# Nanobody mutations against a Streptomyces Imm50 family immunity protein

Target, an Imm50 family immunity protein from Streptomyces: MSRVGGDPEDLLDLFDEFPELTGQALFSVHIDERDCRIDLGFENAGLPSRPRRAWVEQGLNAFEMHLTFFGIRDLVLEGWTGTPKHTVHFGWMEEGRTPARDSEVRMEIRGTGELICFTAQSVKLTDVRAYRASQAI

Starting nanobody binder (numbered sequentially along the chain): QVQLVESGGGLVQAGGSLRLSCGASGTRIWIYTMGWYRQASGKQRELVASINVFGGTNYADSVKGRFTISRDNAKNTVYLQMNSLKPEDTAVYYCKAVDTLGYSNDEYWGQGTQVTVSS

Modelled complex:
């Protein structure tokens, strides 16, 4: 399976600033120990702040985005149920240590009784796809 | 061409305050981890404070509770509020940007601004 699309830096052009992910649906967590990586998939209402023209013309009203974290350490998974999370608090934990690298991030994803926490050496925005969310009940 | 320009340095009495600014051009700062570093005469450059793409902050132990890093994406500017300054804070302060959400390992530095804290 290959992804054909623009440069990841082109994906950054879809935004004026990093979108608020707290309260959005975290629908995918992929952990690959062999590659020391975690991919997080978020579903977001509306379009990015700088949407592609075609998305607006097609009347698309939602998008998913993927953040891929590399060089994972200190992974904690508590209370994880494997069900979609719509009330997840997405944030960065402050710790009493200087990061080993400037690109390093410390992530916390918290729901009711659930926690994913880890440190990554780097993070990339790896995919953004828009679509029409169903109006059906 | 990313360019970072620091300002706000100067001479201040111990116990005083300064606010440093780092204005960026040629890029949007929200895509970077932004940091302030300092280098005292005869010493190695050290991290003072950083703010990542997600808004997470980190501080050197020597400045915690006294310094605050912040970012204004609309003004494309990063700030360092320095309170309760001590003579030990005397240094050249540098702004740094590191590409966090791209494929590059690019990093950019400003030219620095001098902060001098007198007794």
């Amino acid at each position: 399976m290959s992804r054909v699309g623009g440069d990841p830096e082109d994906l950054l052009d879809l935004f004026d600033e990093f979108p608020e992910l707290t309260g959005q649906a975290l629908f995918s967590v992929h952990i690959d120990e062999r590659d020391c990586r975690i991919d997080l998939g978020f579903e977001n209402a509306g379009l990015p702040s700088r949407p592609r023209r075609a998305w607006v013309e097609q009347g698309l009203n939602a998008f998913e985005m993927h953040l891929t974290f590399f060089g994972i350490r200190d992974l904690v998974l508590e209370g994880w149920t494997g069900t979609p999370k719509h009330t997840v608090h997405f944030g960065w934990m402050e710790e009493g240590r200087t990061p080993a690298r400037d690109s390093e991030v410390r992530m916390e994803i918290r729901g009711t009784g659930e926690l994913i926490c880890f440190t990554a050496q780097s993070v990339k925005l790896t995919d953004v796809r828009a679509y029409r969310a169903s109006q059906a009940i | 061409q990313v360019q970072l320009v620091e300002s706000g340095g100067g001479l201040v009495q111990a116990g005083g305050s300064l606010r440093l600014s780092c204005g960026a051009s040629g890029t949007r700062i929200w895509i970077y981890t932004m940091g302030w570093y300092r280098q005292a005469s005869g010493k190695q450059r050290e991290l003072v404070a950083s703010i990542n793409v997600f808004g997470g902050t980190n501080y050197a132990d020597s400045v915690k509770g006294r310094f605050t890093i912040s970012r204004d994406n609309a003004k494309n500017t990063v700030y360092l509020q320095m309170n309760s300054l001590k003579p030990e804070d005397t240094a050249v302060y540098y702004c740094k940007a590191v590409d966090t959400l791209g494929y590059s390992n690019d990093e950019y530095w400003g030219q620095g601004t001098q902060v001098t804290v007198s007794s």

All structures and binding outcomes described here were computed, and none was measured.

## 1. Candidate N58Y, Y103P, N105D

The model suggested that N58Y in CDR2, with Y103P and N105D in CDR3, raised affinity above that of the starting binder. Y58 kept the contact with target P99 and added a hydrogen bond and packing with T98. P103 largely gave up the tyrosine's contact with target K124, while D105 formed a salt bridge to that lysine. Binder residues 100–102 gained backbone hydrogen bonds to target K124 and L125, although binder L101 lost contact with L12 and V123. No mutation could be credited alone, and together they formed the new baseline.

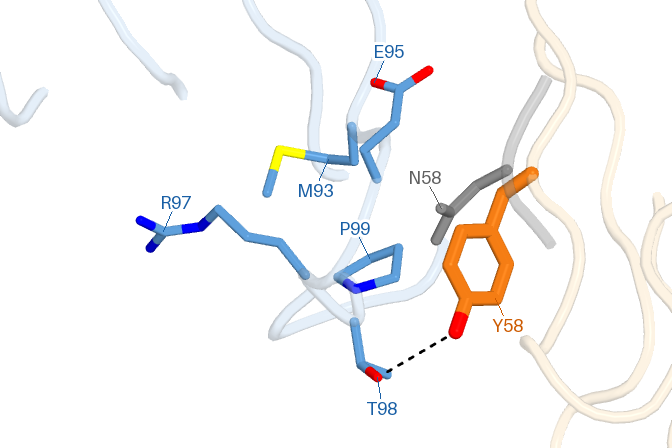
N58Y near target R97, T98 and P99, with the old side chain in gray, the new one in orange and target residues in blue. Throughout, dashed lines are the polar contacts of just the one model drawn; the description keeps to bonds found in a majority of the models.

## 2. Candidate Y32N

Introduced into the baseline, Y32N in CDR1 improved predicted binding. Neither residue contacted the target consistently, so the effect was probably indirect. Binder T100 gained packing against target S103, and binder L101 against V123 and K124, while losing its backbone bond to L125. Y32N was carried forward.

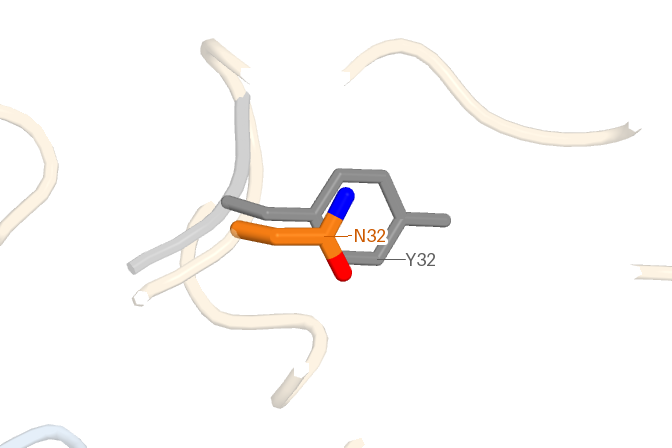
Y32N, with no target residue near enough to be drawn.

## 3. Candidate T33P, Y58G, T100H

The modelled complex bearing T33P, Y58G and T100H, one in each CDR, was likely far looser than the baseline's. The binder could not be placed reliably. Previously, T33 had hydrogen-bonded to the backbone of target D102, Y58 had covered target G96–P99, and T100 had rested against target S103. Losing the hydroxyl or the aromatic ring could have mattered, as could the bulkier histidine.

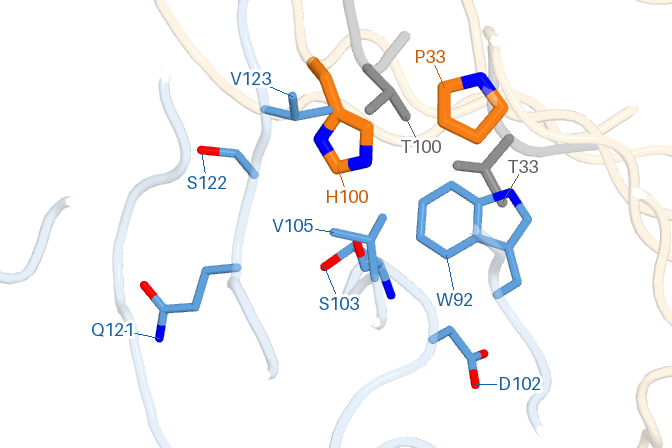
T100H and T33P near target W92, D102, S103 and V123.

## 4. Candidate W30Y

With W30Y in CDR1, predicted binding moved sharply downward. W30 had lain across target L12 and F15–F18, hydrogen-bonding to the D16 backbone. Y30 bonded to the backbones of F15 and D16 but no longer packed against L12 or F15. The broad indole surface appeared to be worth more than added hydrogen bonding.

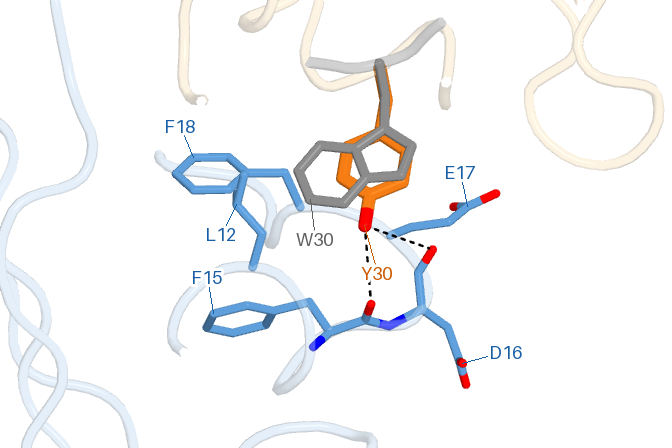
W30Y beside target L12 and F15–F18.

## 5. Candidate T100P

Predicted binding after T100P in CDR3 was far worse than the baseline's, and no dependable binding mode emerged. T100 had contacted target S103 and made a backbone hydrogen bond to K124. Proline lacks an amide hydrogen and restricts the backbone, so it plausibly disrupted the loop's fit along this target strand.

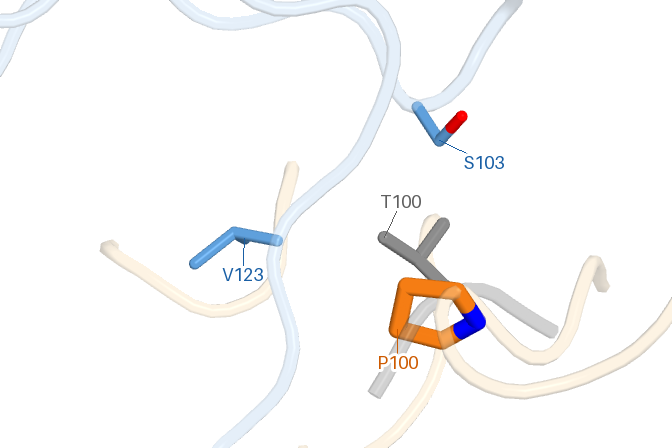
T100P near target S103 and V123.

## 6. Candidate F54M

The model suggested that F54M in CDR2 lowered affinity. F54 had occupied a hydrophobic pocket formed by target F18, L67, F69, F90, V105 and V123. Of these, M54 retained only F18 and F90, while adding H89. A flexible methionine probably filled the pocket less well than a flat ring.

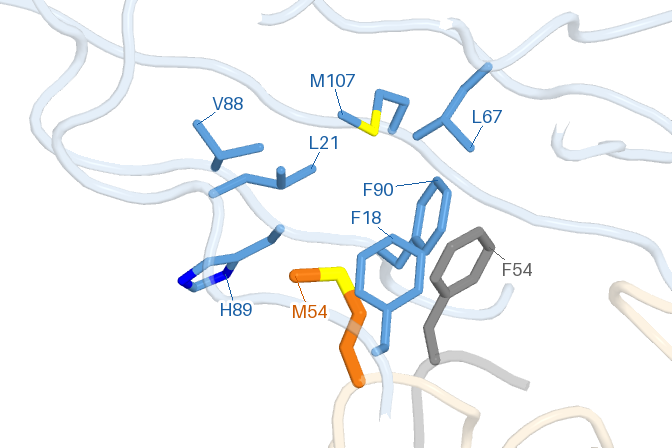
F54M among target F18, L67, H89 and F90.

## 7. Candidate T33N, Y58N, T100L

Together, T33N, Y58N and T100L impaired predicted binding. N33 traded target D102 for W92, and N58 contacted E95 in place of G96–P99. L100 kept the backbone bond to target K124 and added V105 and V123, but binder F54 lost L67 and F69. These losses may have outweighed the leucine's extra packing, although the mutations could not be separated.

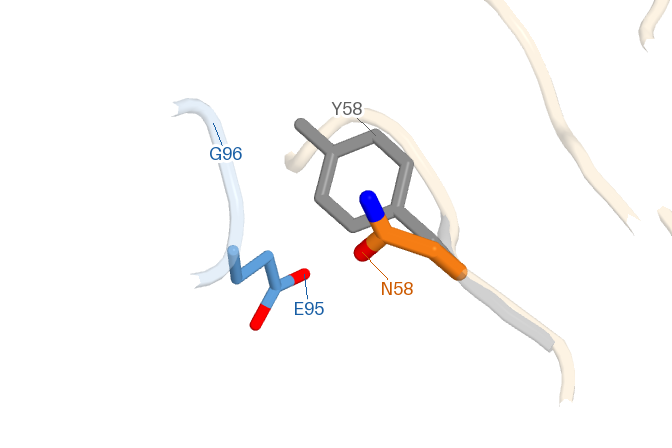
Y58N near target E95 and G96, with the old binder superposed on the new pose.

## 8. Candidate Y58Q, G102Y, D105W

With Y58Q in CDR2 and G102Y and D105W in CDR3, the computed complex was likely much looser than the baseline's. Its geometry was too uncertain to assign contacts. The mutations removed the ring lying against target G96–P99, the charge paired with target K124, and a glycine whose backbone bonded to that lysine. Any of these might have contributed.

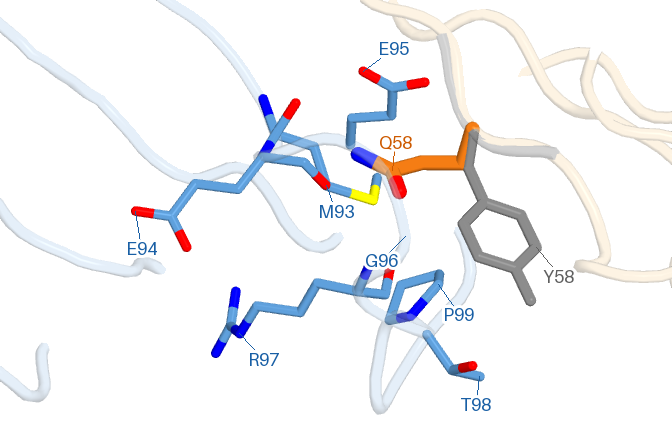
Y58Q near target M93–P99, with the variant superposed on the earlier design's pose.

## 9. Candidate K96R

For K96R at the base of CDR3, predicted binding went down. R96 preserved the salt bridge to target D102 but not the lysine's packing against it. Binder N52 also lost target V105, and binder F54 lost L67 and F69. The larger guanidinium group may have shifted the binder, suggesting that charge alone was insufficient.

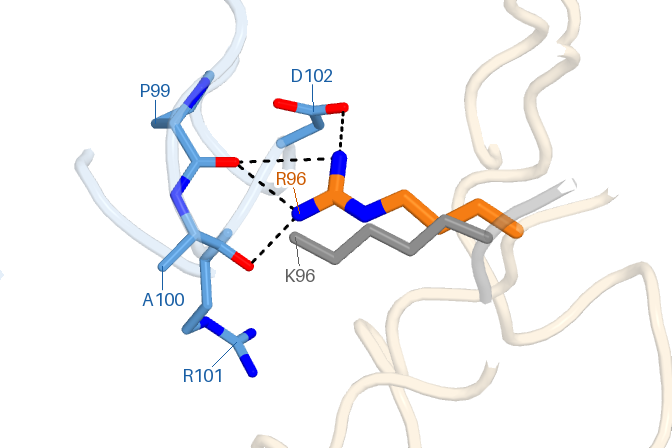
K96R beside target P99–D102.

## 10. Candidate G55P

Predicted binding after G55P in CDR2 was on par with the baseline's. G55 had no persistent contact, and P55 only grazed target F90. Binder N52, F54 and T100 lost contacts with target V105, L67 and S103, respectively, at little apparent cost. The baseline kept its glycine.

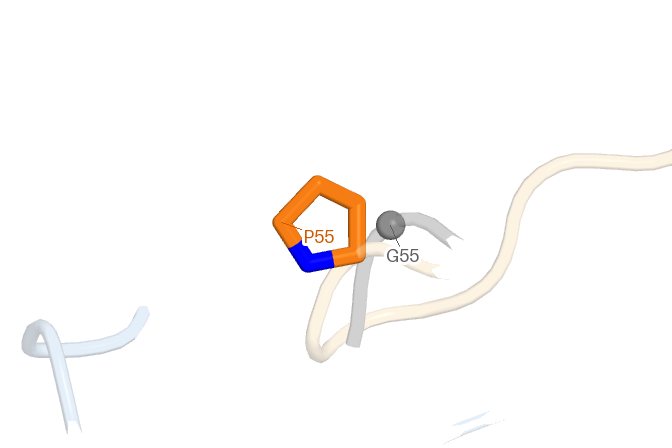
G55P, with no target residue within drawing range.

## 11. Candidate I31L, T57I, T100P

The model suggested that I31L, T57I and T100P, spread across the CDRs, left affinity far lower. No trustworthy pose was obtained. In the baseline, I31 had contacted target L12 and T57 had brushed target W92. T100P had produced a similar result alone, so little could be learned about the other mutations.

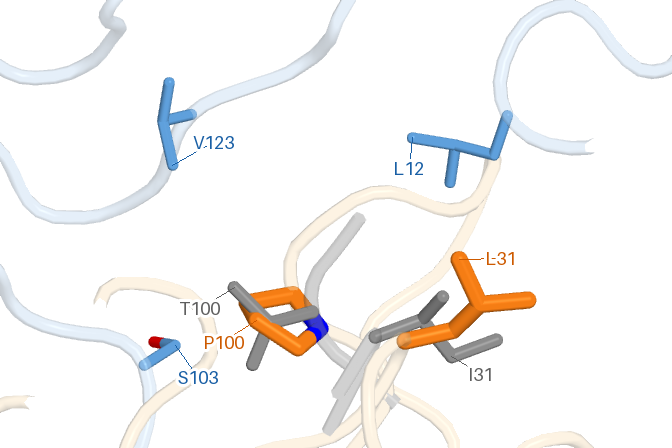
T100P and I31L near target L12, S103 and V123.

## 12. Candidate R28V

Placed in the baseline, R28V in CDR1 severely impaired predicted binding. R28 had formed a salt bridge with target helix residue D13, whereas the short, uncharged valine made no lasting contact. Binder W30 lost its bond to target D16, I31 lost L12, and F54 lost F69. The salt bridge therefore seemed to help anchor CDR1.

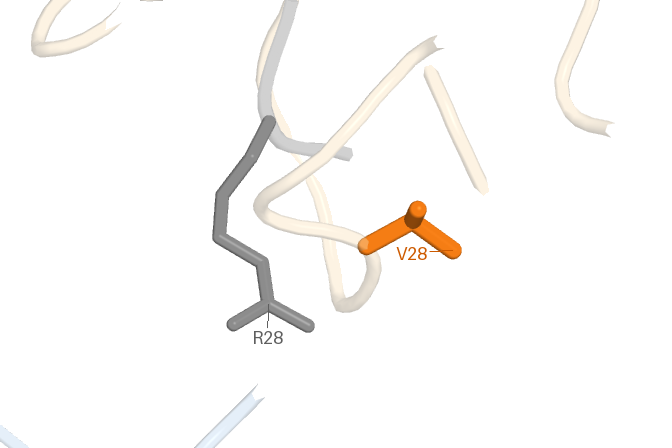
R28V, with the old binder superposed on the new pose and no target residue close enough to show.

## 13. Candidate F54W

The modelled complex bearing F54W was likely far looser than the baseline's. W54 still contacted target F18, F90, V105 and V123, but missed L67 and F69, as methionine had. The indole was probably too large to seat properly, implying that the pocket selected for shape as well as hydrophobicity.

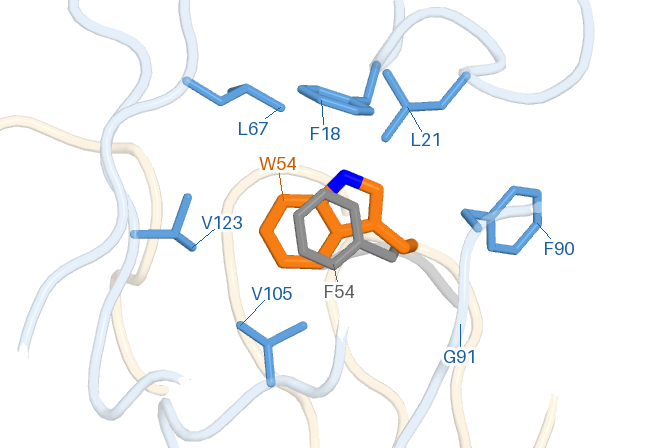
F54W among target F18, L67, F90, V105 and V123.

## 14. Candidate L101V

Under L101V in CDR3, the predicted change in binding was downward. L101 had nestled against target L12, F18, V123 and K124, while V101 made only glancing contact with P8, L12 and K124. The shorter side chain apparently could not reach across this largely hydrophobic patch.

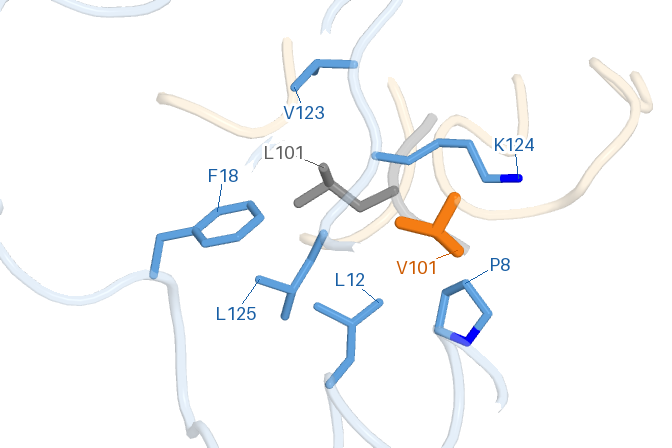
L101V near target P8, L12, F18, V123 and K124.

## 15. Candidate D99E

Predicted binding after D99E in CDR3 was better than the baseline's. D99 had no regular target contact, and the longer glutamate just reached target K124. Binder T100 moved its packing from target S103 to V123, and binder L101 regained its backbone bond to L125. Charge attraction or a small loop adjustment may have helped, although no salt bridge was seen from E99. The mutation joined the baseline.

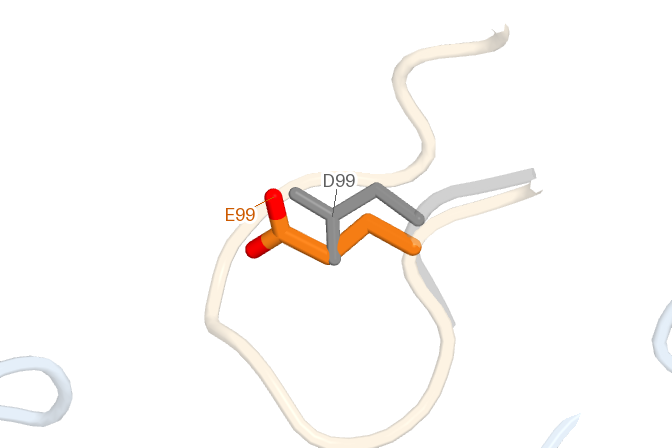
D99E, with no target residue near enough to appear.

## 16. Candidate W30I, G56S, Y58W

The model suggested that W30I in CDR1, with G56S and Y58W in CDR2, greatly reduced affinity. I30 only skimmed target F15 and D16, losing the tryptophan's broad packing and hydrogen bond. S56 pressed closer to target W92, and W58 stayed against T98 and P99 but bonded to the R97 backbone instead of T98. Binder R28 approached the like-charged target R50, and binder F54 lost F69 and M107. Given the W30Y result, W30I was a plausible cause, though it was not tested alone.

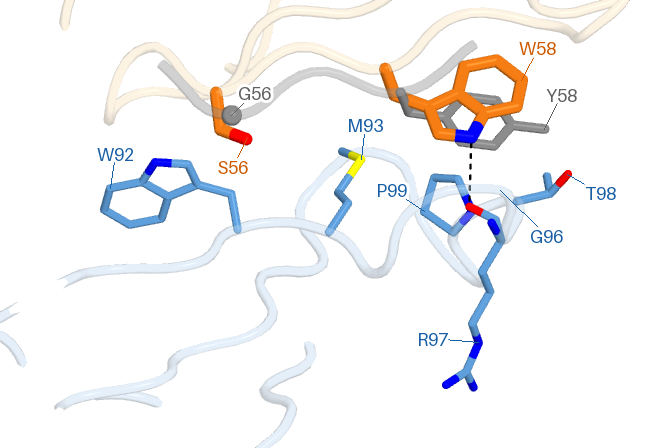
Y58W and G56S near target W92 and G96–P99.

## Final design and target preferences

Candidate 15 was the best overall, carrying Y32N, N58Y, D99E, Y103P and N105D. Its predicted binding was far better than the starting binder's, with moderate confidence in the interface.

Final sequence: QVQLVESGGGLVQAGGSLRLSCGASGTRIWINTMGWYRQASGKQRELVASINVFGGTYYADSVKGRFTISRDNAKNTVYLQMNSLKPEDTAVYYCKAVETLGPSDDEYWGQGTQVTVSS

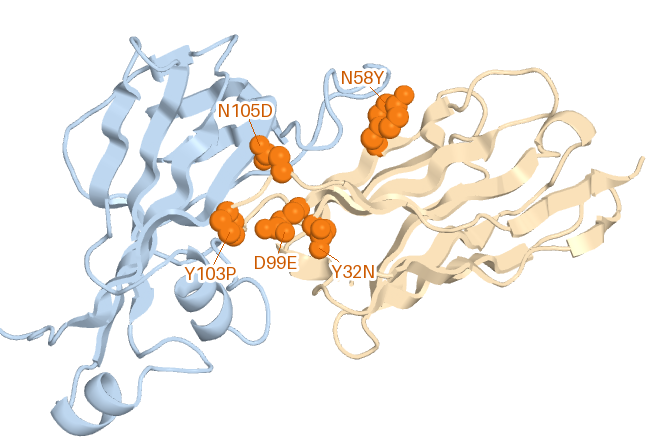
The final complex, with the target in pale blue, the binder in pale orange and side chains differing from the start as orange spheres.

The predictions favored a closely fitted hydrophobic core: binder F54 in the pocket around target F18, L67, F69 and F90, binder W30 across target L12 and F15–F18, and binder L101 against target F18 and V123. Around this core, they favored arginine at binder position 28 for target D13 and lysine at 96 for target D102.

The best models also had a CDR3 backbone bonded to target K124 and L125, with acidic E99 and D105 nearby, and binder Y58 against target T98 and P99. The evidence for D105 and Y58 came only from combined mutations. Asparagine was preferred to tyrosine at binder position 32, despite making no steady contact.

The predictions argued against proline at binder position 100, removing the charge at 28, and shrinking the side chains at 30 or 101. Even seemingly conservative exchanges, such as F54M, F54W and K96R, weakened modelled binding.